A nanobody against a Bacteroidales dTDP-4-dehydrorhamnose 3,5-epimerase family protein

The surface this nanobody covers is a loop and strand near the C-terminus of its target, a dTDP-4-dehydrorhamnose 3,5-epimerase family protein from Bacteroidales. Nonpolar side chains lie along this stretch, while neighbouring strands add charged and polar groups. All structures and binding effects described here are computed, not measured.

Target sequence: MDKITTIEGVSLSPLKQFVDERGAVFHVFRKLPDISQVEEVYISKVNFGVIKGWKKHSIMTQRFTVPYGAMEIVLFDDRNDSKTKGMFNRILLNDHDSYKQLIVPPNVWYAFRALSKEYSLLLNVADLIHDPKESEILPINTHLISYTWANIK

Starting nanobody: QVQLVETGGGLVQAGGSLRLSCAASGNITHIYYMGWYRQAPGKQRELVAAISSKGEKMYADSVQGRFTISRDNAKNAVYLQMNSLTPEDTAVYFCNAFVSLDDYPDFDYQYWGQGTQVTVSS

Backbone model:
Amino acid sequence: MDKITTIEGVSLSPLKQFVDERGAVFHVFRKLPDISQVEEVYISKVNFGVIKGWKKHSIMTQRFTVPYGAMEIVLFDDRNDSKTKGMFNRILLNDHDSYKQLIVPPNVWYAFRALSKEYSLLLNVADLIHDPKESEILPINTHLISYTWANIK
Amino acid sequence: QVQLVETGGGLVQAGGSLRLSCAASGNITHIYYMGWYRQAPGKQRELVAAISSKGEKMYADSVQGRFTISRDNAKNAVYLQMNSLTPEDTAVYFCNAFVSLDDYPDFDYQYWGQGTQVTVSS
Repeated sequence: MDKITTIEGVSLSPLKQFVDERGAVFHVFRKLPDISQVEEVYISKVNFGVIKGWKKHSIMTQRFTVPYGAMEIVLFDDRNDSKTKGMFNRILLNDHDSYKQLIVPPNVWYAFRALSKEYSLLLNVADLIHDPKESEILPINTHLISYTWANIK
Repeated sequence: QVQLVETGGGLVQAGGSLRLSCAASGNITHIYYMGWYRQAPGKQRELVAAISSKGEKMYADSVQGRFTISRDNAKNAVYLQMNSLTPEDTAVYFCNAFVSLDDYPDFDYQYWGQGTQVTVSS
């Protein structure tokens, strides 16, 4: 069965939503003088029930937020010198009661699935411009990463 | 525009062998992996074998030891050597690739071939 934990080097940072009768402002990122570079920001649109993954970056640190909808984000640690090697991290992010930034360090596998209809949006604040040479993709049903995706209710 | 062209399917008697080939063409910057899926009548499409950009090979349990995947990076091609075939291997085999076409953040695109029929008679 899947062994779930908080993977070494992975963290969640609180984010603010500033709500009034007109709507809201969703805070995503503010660069501070001592903070890592931001090189690229993009949105991945994911149709309900669709899984994207497995992906791994050898250099990029990623900051994931779900500003619309809901997502199950799953991390897998296969790093040789990690205390959490062989374990999964399961994170639920959404646009209301779990509005947080998930920080994914290099060399951690990730996949995500949209949990709300008709789609969800994942926003990534990345510290590296996209470069295929530092990333890997494996089929979602690979035996190398055996995660059980529960049915969506 | 990316095209995957499959060759090598056909009719073979049980115990025989076939070699599938698939070449990817188009404005491809990078290939993350290529592989083969198959779909038998009345069944769901299933992964058969894949090979990653780093050369890692993956096989379905049902084909482990009988099938061998390989690639030619210069030709953007993948090959599936299928030995000791049985009637249960009868299916349409589809080439699959995840590729990058440019340097934008969502850099992986999935493509499928049209499929090639493999029929194993008893």

Numbering is sequential along each chain and follows no antibody scheme. At the start, the binder's CDR1 loop lies along target residues His130 to Pro139, CDR2 meets target Glu136, Leu138, Pro139 and Leu144, and CDR3 reaches across to target Glu40, Tyr42 and Lys55. Each trial makes one or more swaps in the running best, initially the starting nanobody.

1. As a result of Y33W+Y104F, predicted affinity decreases sharply. Binder Tyr33 in CDR1 rests against target Ile137, Leu138 and Pro139, whereas tryptophan makes only a hydrogen bond to the Ile137 backbone. In CDR3, binder Phe104 loses the backbone hydrogen bond to target His130. The larger ring at 33 may fit the nonpolar patch poorly, but the paired swaps cannot be judged separately. Neither is kept.

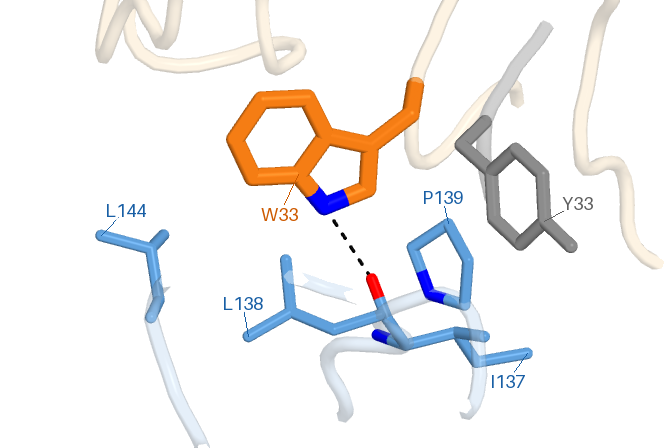
Y33W beside target Ile137, Leu138, Pro139 and Leu144, with the old side chain gray, the new one orange and target residues blue. Dashes in these pictures mark polar contacts in a single prediction; some don't hold up in repeat predictions, and the text doesn't count them.

2. When Y32F is introduced into the running best, modelled binding holds steady. Removing the hydroxyl from this CDR1 residue costs a hydrogen bond to target His130, but the ring still lies against target Pro132, Ser135 and Ile137. The hydroxyl therefore seems dispensable. With nothing gained overall, the binder retains Tyr32.

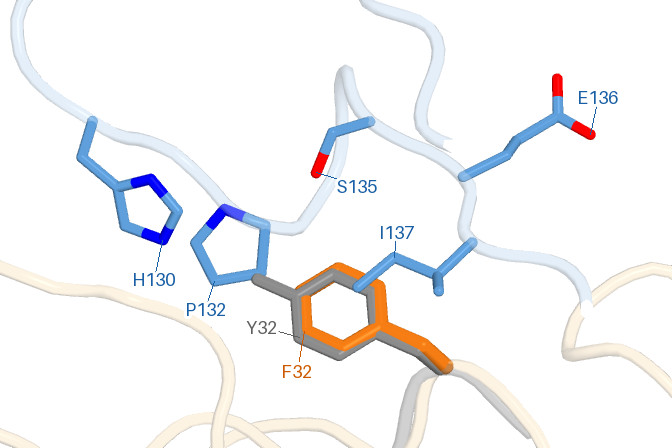
Y32F with target His130, Pro132, Ser135 and Ile137.

3. Following Y32E, the nanobody is predicted to bind far more weakly, and the swap is discarded. The variant cannot be placed reliably on the target, so its contacts are unknown. Since phenylalanine is tolerated here, target Pro132 and Ile137 probably suit a ring better than a carboxylate, which is costly to withdraw from water.

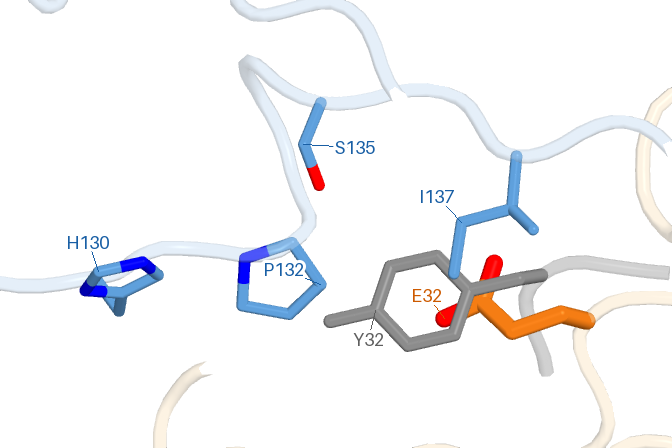
The site of Y32E, with target His130, Pro132, Ser135 and Ile137.

4. If S52G is engineered into this binder, the target is expected to find it an essentially unchanged partner. Serine and glycine at this CDR2 position both only graze target Leu138, so there appears to be little to lose. The binder keeps Ser52.

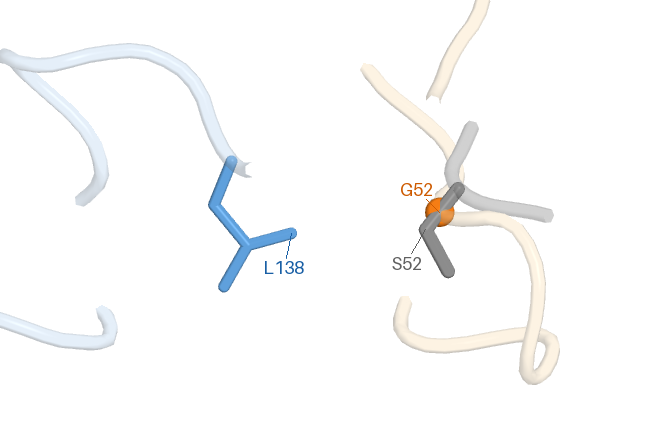
S52G near target Leu138.

5. Against the target, the Y33M+D103Q+P105F variant is predicted to perform far worse than the running best. The swaps replace the binder's Tyr33 ring, its peripheral Asp103 in CDR3, and its Pro105, which sits against target Glu40 and Tyr42. Losing proline could also alter the loop's shape, but no dependable bound structure emerges to show which change matters. All three are dropped.

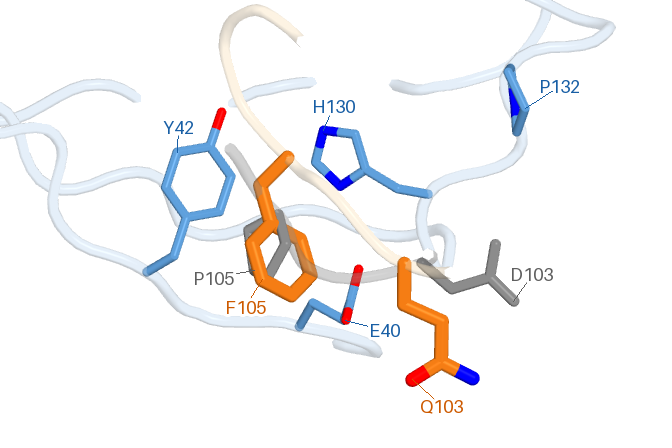
The sites of P105F and D103Q, with target Glu40, Tyr42, His130 and Pro132.

6. D108I gives a worse predicted binder. Binder Asp108 in CDR3 forms a salt bridge with target Lys55 and touches target Ile137. Isoleucine contacts both but cannot pair with the lysine's charge, and binder Leu47 in the framework also loses contact with target Asn141. In this setting, nonpolar contact apparently does not repay those losses, so the aspartate stays.

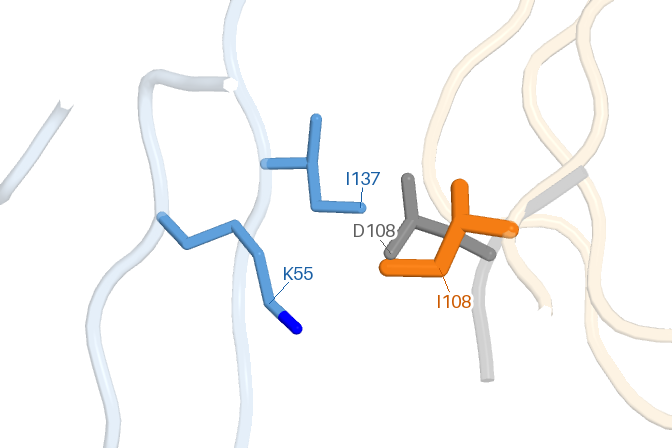
D108I with target Lys55 and Ile137.

7. As a result of Y33D, computed affinity falls steeply, and the swap is rejected. This trial isolates binder position 33, although it yields no trustworthy structure. A short, charged side chain is presumably a poor substitute for a broad ring covering target Ile137, Leu138 and Pro139.

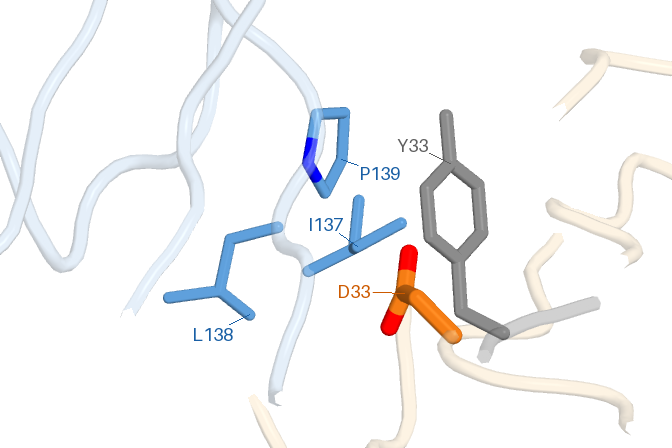
The site of Y33D, with target Ile137, Leu138 and Pro139.

8. When Y33G+Y59N+D106F is introduced, predicted binding declines greatly. Binder Gly33 holds none of tyrosine's contacts, while position 59 in CDR2 remains at the fringe of target His143. In CDR3, binder Asp106 only brushes target Ser44, Lys52 and Lys55, whereas phenylalanine settles against target Glu40 and His130. The result agrees with the other replacements of binder Tyr33, though the accompanying swaps may contribute. None is retained.

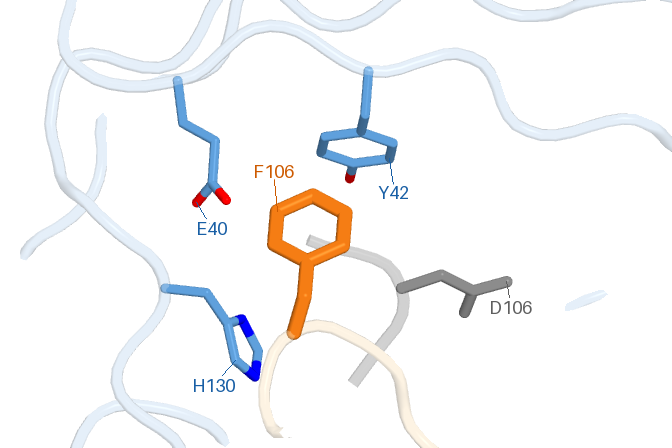
D106F with target Glu40, Tyr42 and His130, the old binder superimposed on the new pose.

9. Following H30F+Y104S, the nanobody is expected to bind more strongly. In CDR1, binder His30 touches target Pro132, and phenylalanine extends that contact to target Lys133. Binder Ser104 gives up the backbone hydrogen bond to target His130, while binder Asp106 gains one to target Lys52. The salt bridge from binder Lys54 to target Glu136 disappears. Wider coverage of the target loop or an adjustment of CDR3 may outweigh the losses. Both swaps enter the running best.

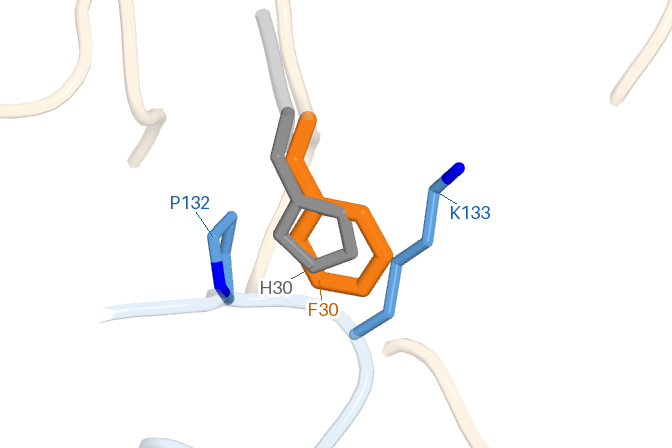
H30F beside target Pro132 and Lys133.

10. If D103S is built into this binder, the target is predicted to find it much the same partner. Either side chain makes only glancing contact with target His130, suggesting that the charge here contributes little. The binder retains Asp103.

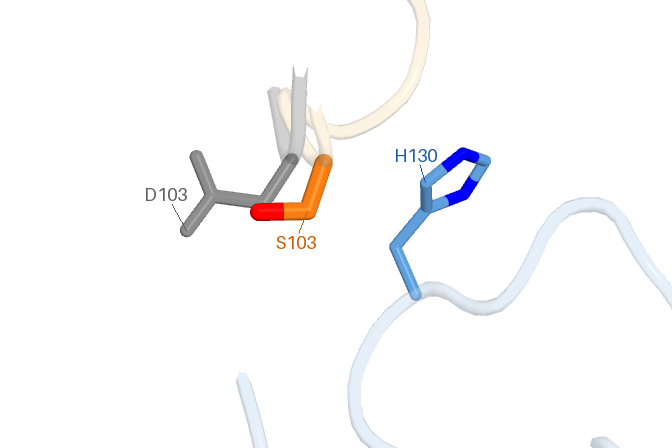
D103S near target His130.

11. Against the target, the T29F+S52P+S104D variant is computed to perform worse than the running best. Binder Phe29 in CDR1 gains contact with target Pro132, binder Pro52 meets target Leu138, and binder Asp104 makes no lasting contact. Meanwhile, binder Asp106 loses hydrogen bonds to target Ser44 and Lys52 and approaches the like charge of target Glu40, and binder Pro105 leaves target Tyr42. This disturbance of CDR3 plausibly outweighs the added packing. The swaps are set aside.

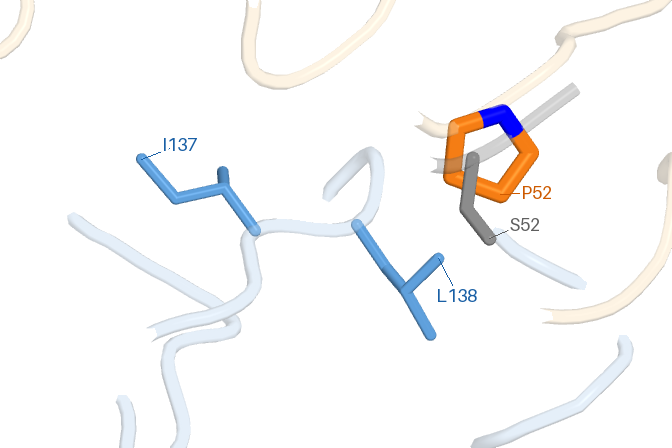
S52P with target Ile137 and Leu138.

12. T29Y+S100E+D108I gives a better predicted binder. Binder Tyr29 reaches target Pro132, where threonine has no stable contact. In CDR3, binder Glu100 replaces a scarcely engaged serine, lying against target His130 and hydrogen bonding to it. Binder Ile108 trades the salt bridge with target Lys55 for contact with target Ile137. Because D108I alone is unfavorable in the starting design, the gain may come from its companions, although the background now differs too. All three are carried forward.

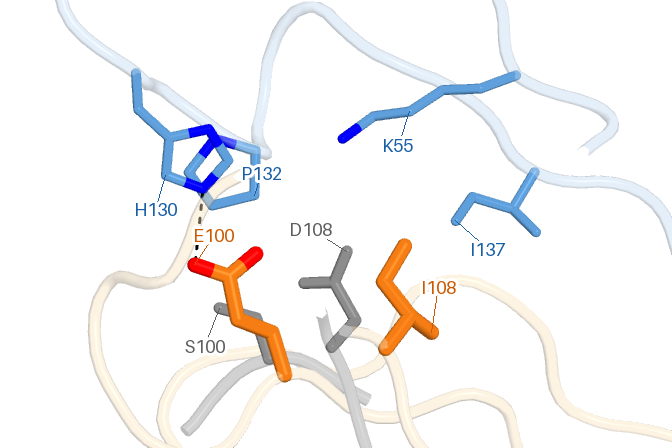
S100E and D108I with target Lys55, His130, Pro132 and Ile137.

13. As a result of S104N+D106Q+I108F, modelled affinity drops sharply. In the running best, binder Asp106 touches target Tyr42, hydrogen bonds to target Ser44, and holds target Lys52 through a salt bridge and a backbone hydrogen bond. The longer, neutral glutamine turns instead to target Glu40 and His130. Binder Phe108 loses the contact with target Ile137, and binder Asn104 finds no steady partner. Loss of the aspartate's network is a likely cause, though not an isolated one. The running best stands.

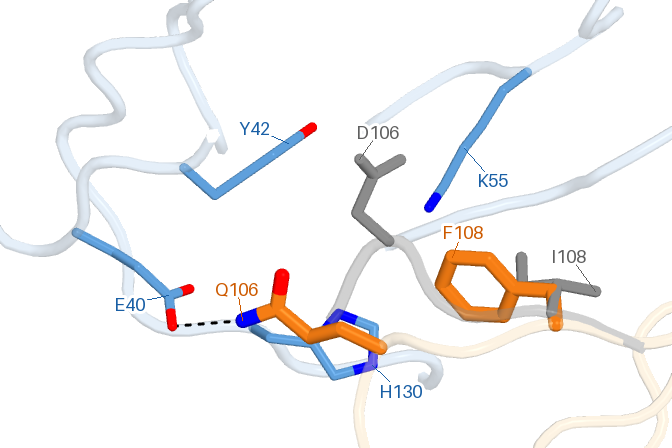
D106Q and I108F with target Glu40, Tyr42, Lys55 and His130, the old binder superimposed on the new pose.

14. When S52L is introduced into the running best, predicted binding improves. Binder Ser52 has no persistent contact, whereas leucine lies against target Glu136. Its CDR2 neighbours also engage: binder Ser53 gains hydrogen bonds to that glutamate, and binder Lys54 gains one to target Ser58. A close approach of like charges, binder Glu56 and target Glu136, is relieved. Leucine thus seems to help seat the whole loop, and it is kept.

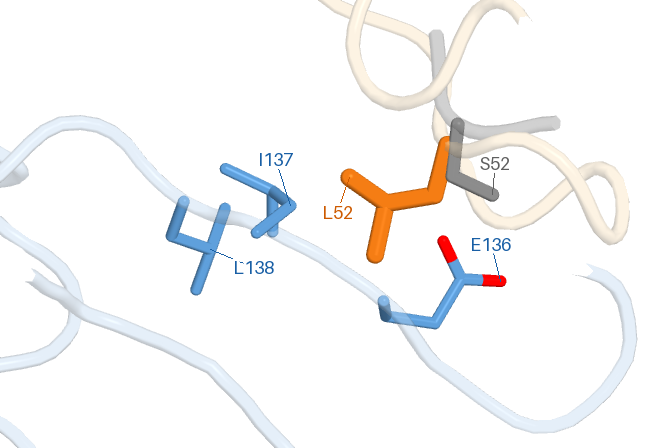
S52L with target Glu136, Ile137 and Leu138.

15. Following S53D+K54R+S104G, the nanobody is predicted to bind more weakly. Binder Asp53 loses serine's hydrogen bonds to target Glu136, perhaps because the carboxylates repel. Binder Arg54 forms a salt bridge with that glutamate but lacks lysine's hydrogen bond to target Ser58. Binder position 104 stays peripheral, while binder Asp106 loses its backbone hydrogen bond to target Lys52. The new charge pair apparently cannot make up for these losses, and the swaps are dropped.

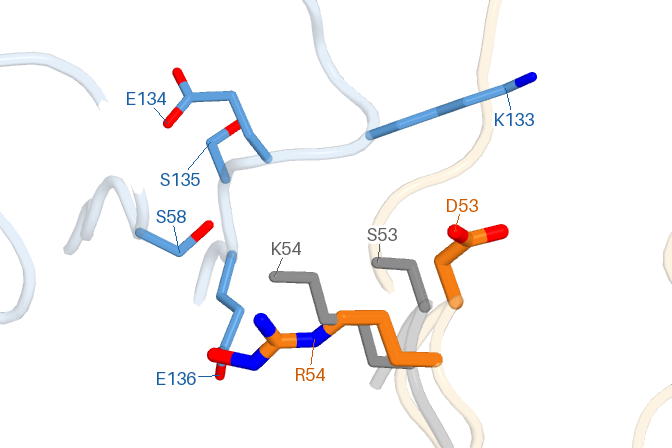
K54R and S53D with target Ser58, Lys133, Glu134, Ser135 and Glu136.

The best design overall comes from trial 14 and carries T29Y+H30F+S52L+S100E+Y104S+D108I. It is predicted to bind far better than the starting nanobody, and its interface is modelled with confidence.

Final nanobody: QVQLVETGGGLVQAGGSLRLSCAASGNIYFIYYMGWYRQAPGKQRELVAAILSKGEKMYADSVQGRFTISRDNAKNAVYLQMNSLTPEDTAVYFCNAFVELDDSPDFIYQYWGQGTQVTVSS

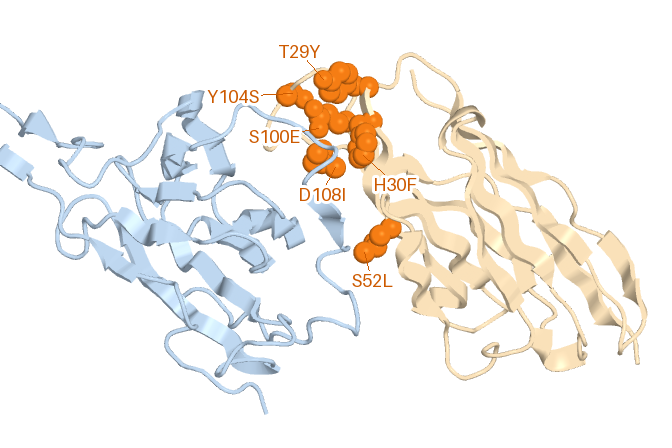
The final complex, with the target pale blue, the binder pale orange and side chains that differ from the start as orange spheres.

For this target, the predictions favor aromatic CDR1 side chains over the nonpolar surface: binder Tyr29, Phe30 and a ring at 32 around target Pro132, and binder Tyr33 on target Leu138 and Pro139. Binder Met58, Phe98 and Ile108 extend this cover, although isoleucine at 108 is favored only in combination with other swaps. In CDR2, the predictions favor leucine at 52, with Ser53 and Lys54 hydrogen bonding to target Glu136. In CDR3, the favored design places Glu100 at target His130, Pro105 on target Tyr42, and Asp106 at target Ser44 and Lys52. Binder positions 103 and 104 make little direct contact.

The clearest thing to avoid is an acidic side chain at binder position 32 or 33. Combined swaps also argue, less directly, against other replacements of binder Tyr33 and against disrupting the polar contacts of binder Ser53, Lys54 and Asp106.